# Recognition of a Liquorilactobacillus protein by a nanobody

A surface that mixes nonpolar side chains, exposed backbone and charges of both signs poses a difficult problem: a binder must cover the greasy parts while replacing the water it strips from polar groups. Here that surface belongs to a diguanylate cyclase phosphodiesterase domain-containing protein from Liquorilactobacillus, and the binder is a nanobody. Every structure and binding outcome below is computationally predicted rather than measured.

Target sequence, possibly a single domain: MYRFFAQSQVNTRTRSLIGYEMLIREGNDQGWQLPQSFAAIPLAEQISLIKRAGSELALKVESISFNLNQKQFMNDQMAEALCQAQQQIYPITLVVELTEDQTAGTISQQALKRRAMTYLHYGMELSIDDVSTGENTYEKIKFLLPIASEIKVPLQNFRQEHREAEIPGQLIFWRQKARKQNLRLIVEGIESPIDEELLDELALPLRQGYYYGKPHLFKLPNREI

Starting nanobody: QLQLQESGPGLVKPSETLSLTCTVSGGSVGSYKFRWGWIRQPPGKGLEWIGDILADVNTRYNPSLENRVTISVDTSKNQFSLKLSSVTAADTAVYYCARFPMRSRRNLLGAVRGQGTLVTVSS

Backbone model:
């Protein structure tokens, strides 16, 4: 059984909710947990969850985001189904958060750009997740910045990689890139007032993290309560 | 700072094609971050969204005009254009070029407009 959990994305300057990151969870008698295999999740079920979320959130938020790795991003059936779902949930914008996986580097940059253009054609947006961490170095992802609408800077990933000292410099670097390329810059992994003070000083108002809310089960009115 | 400048004939004969160009400075018409398009205001009436284009990716038109409207981009000159065919006196209006948010849906909120140019359709 698959359901969305939702984590709010906030604008701290306007004190408003800008959207949700939708996170698939697998449920059983013991509760909800990460899917054992994201590849095993039926396409039709994923699309049904997206369509229901878009219908429920109509006129409440501008966007919902959904994570794809590069293999899913390039899959023709997934792309067709997502583009059709985008048309159905309009004016909610479906944002694809492109994540890294083990197949990174086997797909050409030209192929990734061409698929991104297809998504844009149908009114979707591209977000580049986990910048400067793991395999998502600036050099590897910079070719997508002209097409992307959003980048996400993951404070938690810098901590896990023991790179906390880099955080202020990395935020300044990506702030400059976001301004030049007209990108939304969302900072993730905000867990403390110290994080919040740094982001306030840097004028970075778009935020996501446990400080603003943990992922929670996205409840559908006809099914729950 | 973004600037938008409309240019083209102020007088067009009935049944002919109205043709306008917008020259952009402080932004790029080839960017995938904004939509570029046209609004008009007939005398004594409200603003009407005509259409917009996202670089070379897609074009959207007002359904009431879509059979007569073409919007195109020239990235080498950083310009975009409007062609409205088979004009009548009802097409007399002030025409504005504009930059729209990428998520705009026939909604004029967030649009940045030029100064506008009057186009009169008359014999």
């Amino acid at each position: 059984m698959y359901r969305f959990f939702a984590q709010s994305q906030v604008n701290t300057r306007t004190r408003s909710l800008i959207g949700y990151e939708m996170l698939i969870r697998e449920g059983n008698d013991q509760g909800w947990q990460l899917p054992q295999s994201f590849a095993a999740i039926p396409l039709a079920e994923q699309i049904s969850l997206i369509k229901r979320a878009g219908s429920e959130l109509a006129l409440k938020v501008e966007s919902i985001s959904f994570n794809l790795n590069q293999k899913q991003f390039m899959n023709d059936q997934m792309a067709e189904a997502l583009c059709q779902a985008q048309q159905q949930i309009y004016p909610i914008t479906l944002v694809v958060e492109l994540t890294e996986d083990q197949t990174a580097g086997t797909i050409s940059q030209q192929a990734l750009k061409r698929r991104a253009m297809t998504y844009l054609h149908y009114g979707m947006e591209l977000s580049i997740d986990d910048v400067s961490t793991g395999e998502n170095t600036y050099e590897k992802i910079k070719f997508l910045l002209p097409i992307a609408s959003e980048i996400k800077v993951p404070l938690q990933n810098f901590r896990q990689e023991h790179r906390e000292a880099e955080i202020p410099g990395q935020l300044i670097f990506w702030r400059q890139k976001a301004r030049k390329q007209n990108l939304r810059l969302i900072v993730e992994g905000i867990e403390s007032p110290i994080d919040e003070e740094l982001l306030d000083e840097l004028a970075l108002p778009l935020r996501q993290g446990y400080y603003y809310g943990k992922p929670h089960l996205f409840k559908l009115p006809n099914r729950e309560i | 700072q973004l600037q938008l400048q409309e240019s083209g004939p102020g007088l067009v004969k009935p049944s002919e094609t109205l043709s306008l160009t917008c020259t952009v400075s402080g932004g790029s018409v080839g960017s995938y971050k904004f939509r570029w398009g046209w609004i008009r205001q007939p005398p004594g009436k409200g603003l009407e969204w005509i259409g917009d284009i996202l670089a070379d990716v897609n074009t959207r038109y007002n359904p009431s005009l879509e059979n007569r409207v073409t919007i195109s981009v020239d990235t080498s000159k950083n310009q975009f254009s409007l062609k409205l065919s088979s004009v009548t006196a009802a097409d007399t209006a002030v025409y504005y070029c504009a930059r729209f948010p990428m998520r705009s849906r026939r909604n004029l909120l967030g649009a940045v407009r030029g100064q506008g140019t009057l186009v009169t359709v008359s014999s």

Numbering is sequential along each chain and follows no antibody scheme. Each trial mutates the reference, meaning the best nanobody so far.

## 1. Y32F/R103Y

In CDR1, Y32 rests against target M117, L120 and I147. In CDR3, R103 forms salt bridges with target E62 and E125, touches T93 and lies near the like-charged R184.

The pair of mutations is expected to hurt greatly, and no reliable binding geometry emerges. Losing the salt bridges is a likely cause, although removing the Y32 hydroxyl may contribute.

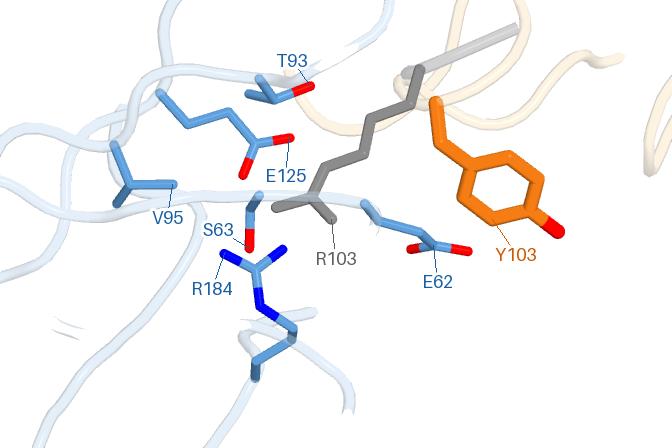
R103Y is overlaid on the reference pose, with the old side chain gray, the new one orange and target residues, including E62, E125 and R184, blue. In every panel, a dashed line is a polar contact in that particular model; the text follows the consensus of the predictions, so the two can differ.

## 2. K33M/R103L

Two cations become nonpolar. K33 in CDR1 hydrogen-bonds to the backbone of target L145, A148 and Q181, while binder R103 pairs with the target glutamates.

This variant is far inferior by the score and cannot be placed with confidence. Neither new side chain offers a charge or a hydrogen-bond donor, so both sites probably lose their polar partners.

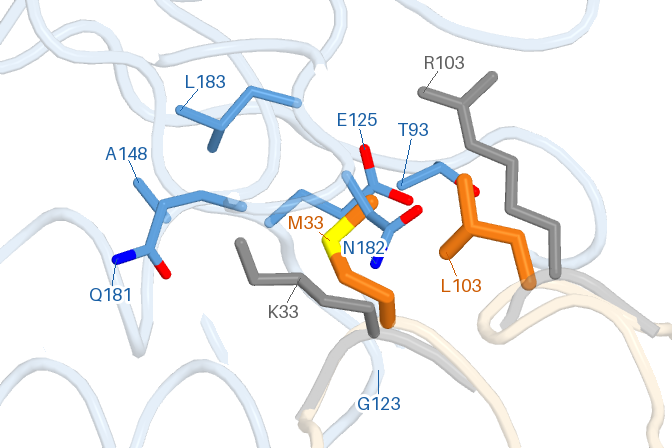
K33M and R103L are superimposed on the reference pose near target E125, A148 and Q181.

## 3. V57T/M102L

V57 in CDR2 touches target M117 and hydrogen-bonds through its backbone to target H121. M102 in CDR3 lies against target E125.

These mutations are expected to enhance affinity, and both enter the reference. T57 hydrogen-bonds to H121, while L102 only grazes target E125 and S149. Elsewhere, binder R60 gains contact with target Y90, and binder R103 and R105 add contacts with target E62. The threonine hydroxyl may suit the histidine, or the loops may settle better overall; neither mutation can be credited alone.

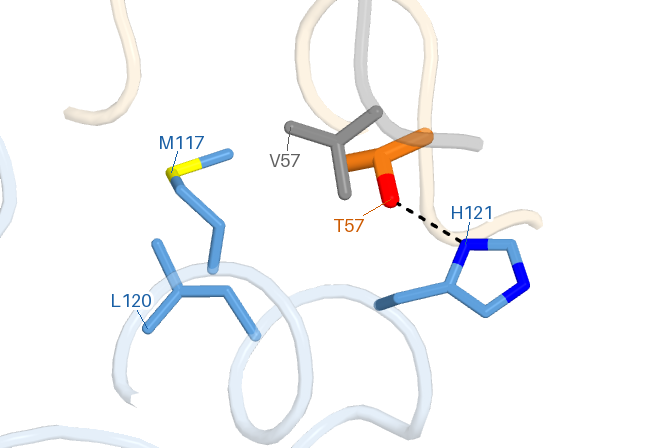
V57T is shown beside target M117, L120 and H121.

## 4. T57N/N58L/R103Q

T57 and its CDR2 neighbor N58 both hydrogen-bond to target H121, the latter to its backbone. Binder R103 now bonds to target S63 as well as the glutamates.

The combination is expected to reduce affinity sharply, and its placement is uncertain. Glutamine remains polar but cannot form salt bridges, and leucine lacks the asparagine amide; either loss could be responsible.

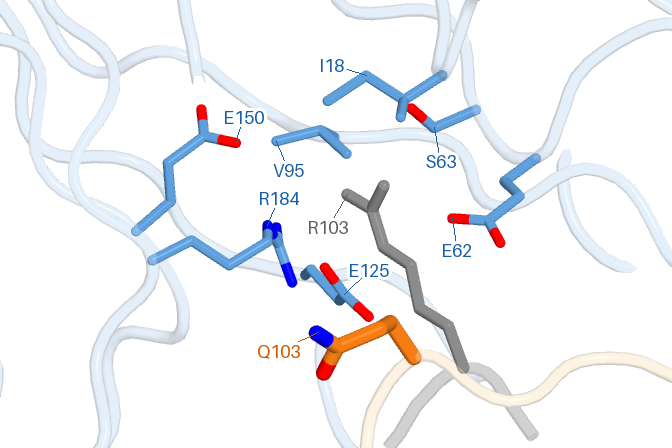
R103Q is laid onto the reference pose among target E62, S63, E125 and R184.

## 5. L102D/R105Y

L102 sits loosely by target E125 and S149. R105, also in CDR3, hydrogen-bonds to the backbone of target V61, E62 and P91.

By the score, the result is far inferior. D102 gains a salt bridge to target R184 and binder S104 bonds to E62, but Y105 merely leans on P91, and binder R103 loses its bridge to E62. The gains apparently cannot repay these losses, and an aspartate near E125 may add repulsion.

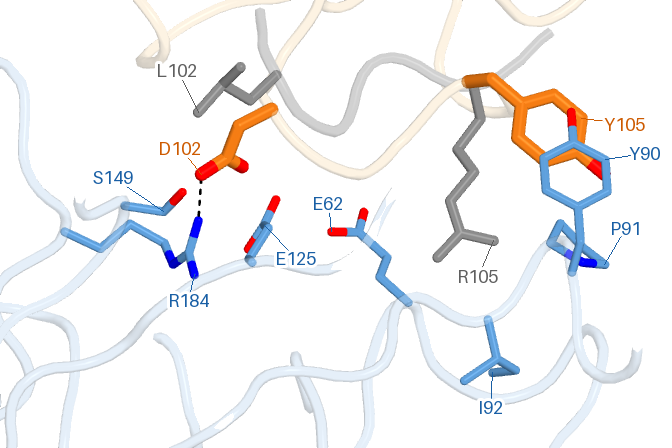
L102D and R105Y appear with target E62, P91, E125 and R184.

## 6. K33W/R60N

Besides bonding to the target backbone, K33 touches target P146 and N182. R60 in CDR2 contacts target Y90 and bonds to the backbone of G123.

The change is expected to hurt severely, with no dependable pose found. Tryptophan probably cannot reproduce the bonding of a compact ammonium group, and asparagine may fall short of the arginine's partners.

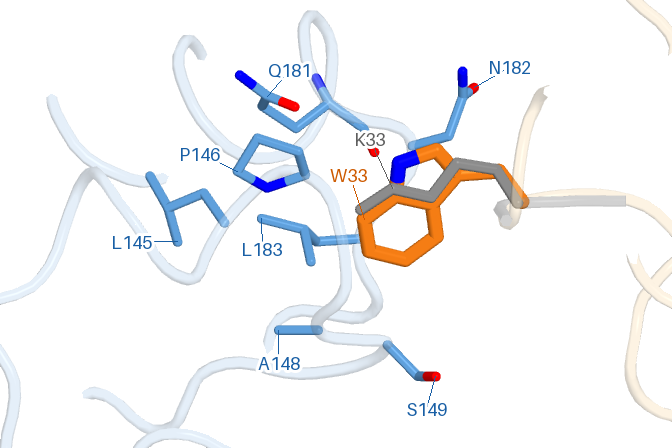
K33W is overlaid on the reference pose beside target L145, P146, A148 and Q181.

## 7. Y32T/N58T/R103K

Three side chains shrink: Y32 on the target's nonpolar patch, N58 at target H121, and R103 between the target glutamates.

Together they are expected to reduce affinity greatly, and the complex is poorly defined. Keeping a positive charge at 103 is thus insufficient in this combination, though the smaller residues at 32 and 58 could themselves explain the loss.

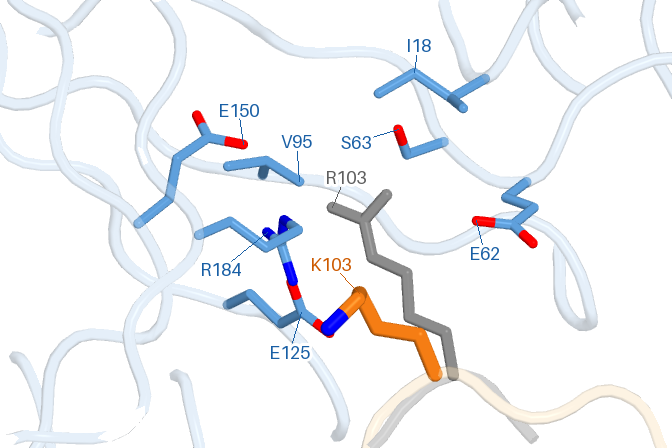
R103K is superimposed on the reference pose near target E62, S63 and E125.

## 8. Y32G

This single mutation removes the ring that covers target M117, L120 and I147.

The variant is far inferior by the score and has no convincing docked arrangement. Here the effect belongs to one position. The ring likely buries nonpolar helical surface, and glycine may also loosen CDR1.

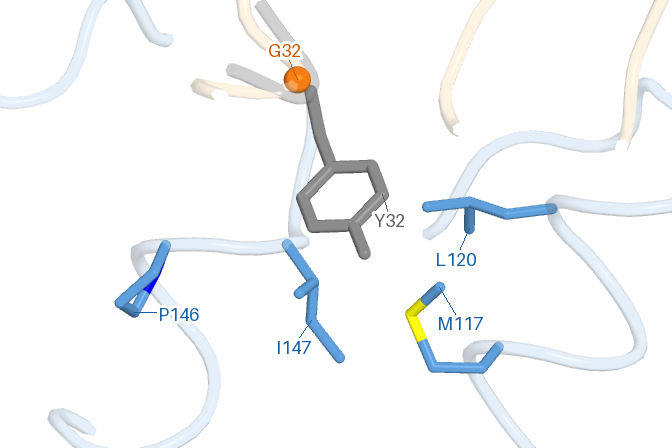
Y32G is laid onto the reference pose facing target M117, L120, P146 and I147.

## 9. F34W/N58F

F34 in CDR1 rests on target N182, while binder N58 touches target H121 and bonds to its backbone.

Enlarging both is expected to hurt badly, and no trustworthy pose results. Crowding at either site, or loss of the asparagine's hydrogen bond, is a plausible reason.

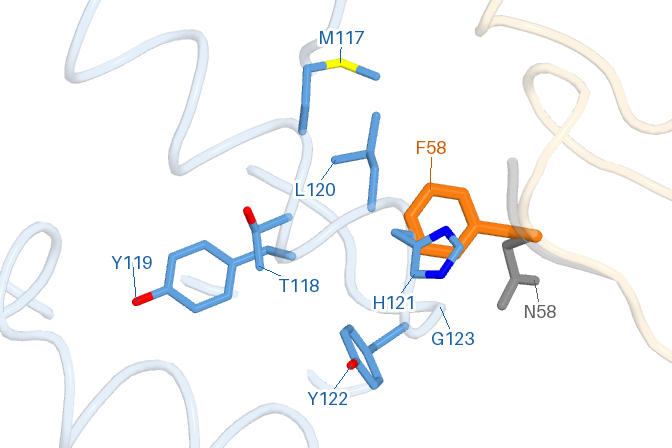
N58F is overlaid on the reference pose alongside target M117 through G123.

## 10. S31T/T57I

S31 in CDR1 has no persistent target contact, whereas T57 hydrogen-bonds to target H121.

Predicted affinity is essentially unchanged, so the reference stays. I57 touches target M117 and L120 and bonds to H121 through its own backbone, while binder N58 and R60 lose packing against target H121 and Y90, respectively. Added nonpolar contact seems to offset the losses, suggesting that a hydroxyl at 57 is optional.

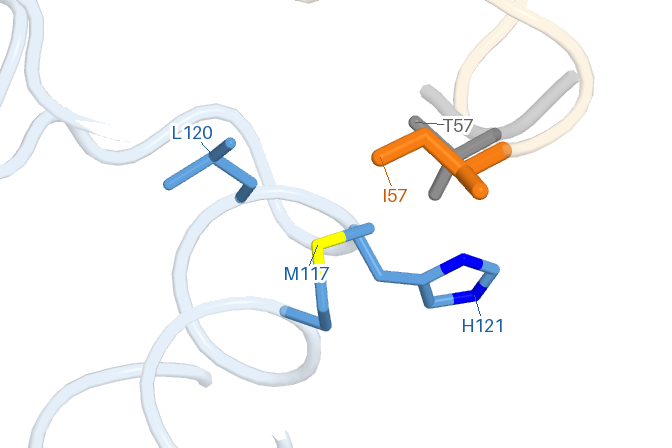
T57I is shown with target M117, L120 and H121.

## 11. P101G

P101 lies in CDR3 and makes no lasting contact with the target.

Glycine here is expected to help and joins the reference. It makes no steady contact either, and binder R105 loses its bonds to the backbone of target E62 and P91. The contacts do not explain the gain; release of proline's backbone constraint is one possibility.

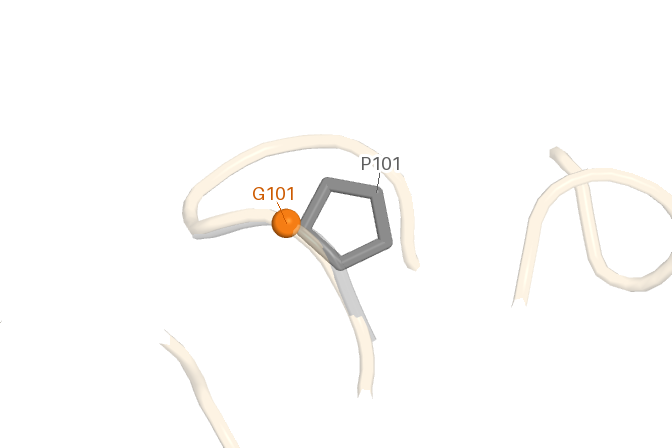
P101G is shown with no target residue close enough to draw.

## 12. T57V/R60K/L102M

T57 bonds to target H121, R60 touches target Y90, and L102 brushes target E125 and S149. Positions 57 and 102 return to their starting residues.

The variant is inferior by the score. V57 holds H121 only through a backbone hydrogen bond, K60 and M102 keep similar contacts, and binder R106 gains a bond to the backbone of target V61. Valine may offer neither threonine's hydroxyl nor isoleucine's reach, but the other mutations could share the blame.

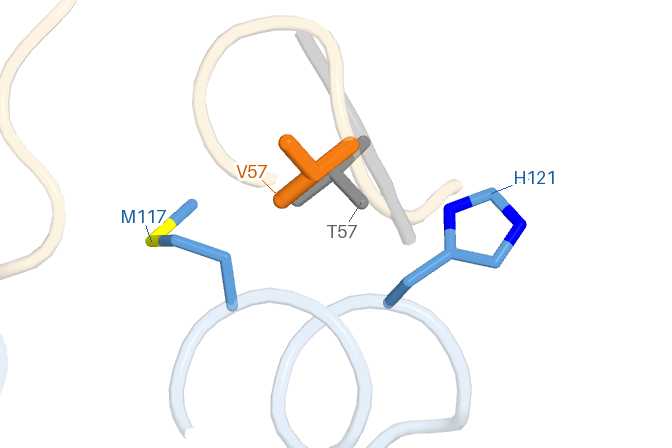
T57V appears beside target M117 and H121.

## 13. S31T/S104G/R106L

S31 in CDR1 and S104 and R106 in CDR3 all lack steady target contacts.

The trio is expected to enhance affinity and is carried forward. The new residues also lack steady contacts, although binder T57 gains a backbone hydrogen bond to target H121. An indirect effect on loop shape is plausible, but the contacts do not reveal which mutation matters.

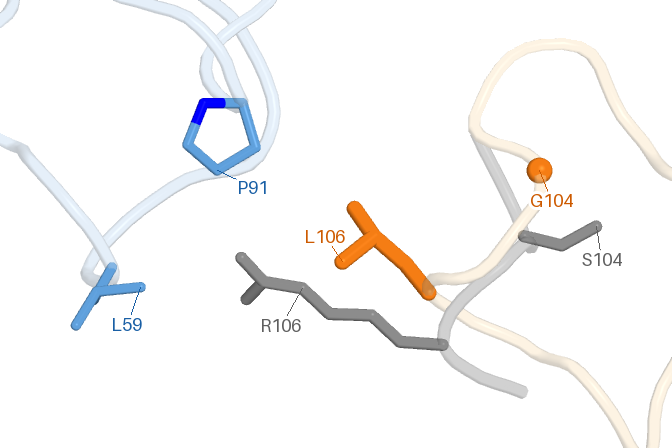
S104G and R106L are shown with target L59 and P91.

## 14. K33Y/T57S/L102Y

K33 bonds to the backbone of target L145, A148 and Q181, T57 bonds to target H121, and L102 now rests against target E125.

This set is expected to reduce affinity steeply, leaving the reference in place. The variant's position on the target is unresolved. Loss of the lysine's bonds is a likely cause, possibly compounded by tyrosine's bulk at 102.

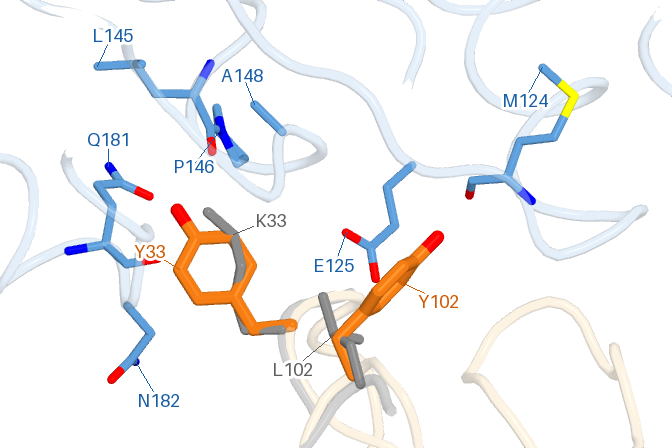
K33Y and L102Y are superimposed on the reference pose near target E125, L145, A148 and Q181.

## What the target asks of a binder

The best design carries S31T/V57T/P101G/M102L/S104G/R106L. It is far superior to the start by the score, and its predicted interface is moderately confident.

Final nanobody: QLQLQESGPGLVKPSETLSLTCTVSGGSVGTYKFRWGWIRQPPGKGLEWIGDILADTNTRYNPSLENRVTISVDTSKNQFSLKLSSVTAADTAVYYCARFGLRGRLNLLGAVRGQGTLVTVSS

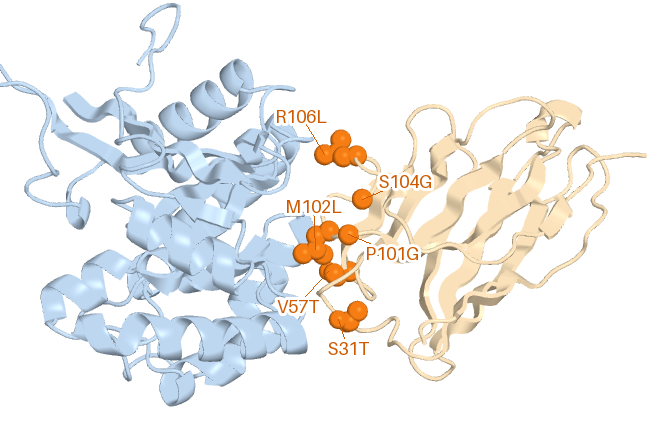
The final complex shows the target in pale blue and the binder in pale orange, with side chains that differ from the start as orange spheres.

The predictions favor a binder with an aromatic ring at 32 over target M117, L120 and I147, a lysine at 33 donating hydrogen bonds to exposed target backbone, and an arginine at 103 bridging target E62 and E125. Of these, only position 32 is tested alone; the others are inferred from combined mutations.

Around target H121, they favor asparagine at binder position 58 and threonine at 57, where isoleucine appears tolerable. Binder F34, L54, R60 and L102 add contacts with target N182, L120, Y90 and E125, respectively.

The predictions disfavor combinations that strip charge from binder positions 33, 103 or 105, or put bulky rings in place of hydrogen-bond donors. They favor preserving the main contacts while making modest changes beside them and in noncontacting parts of CDR3, such as glycine at 101.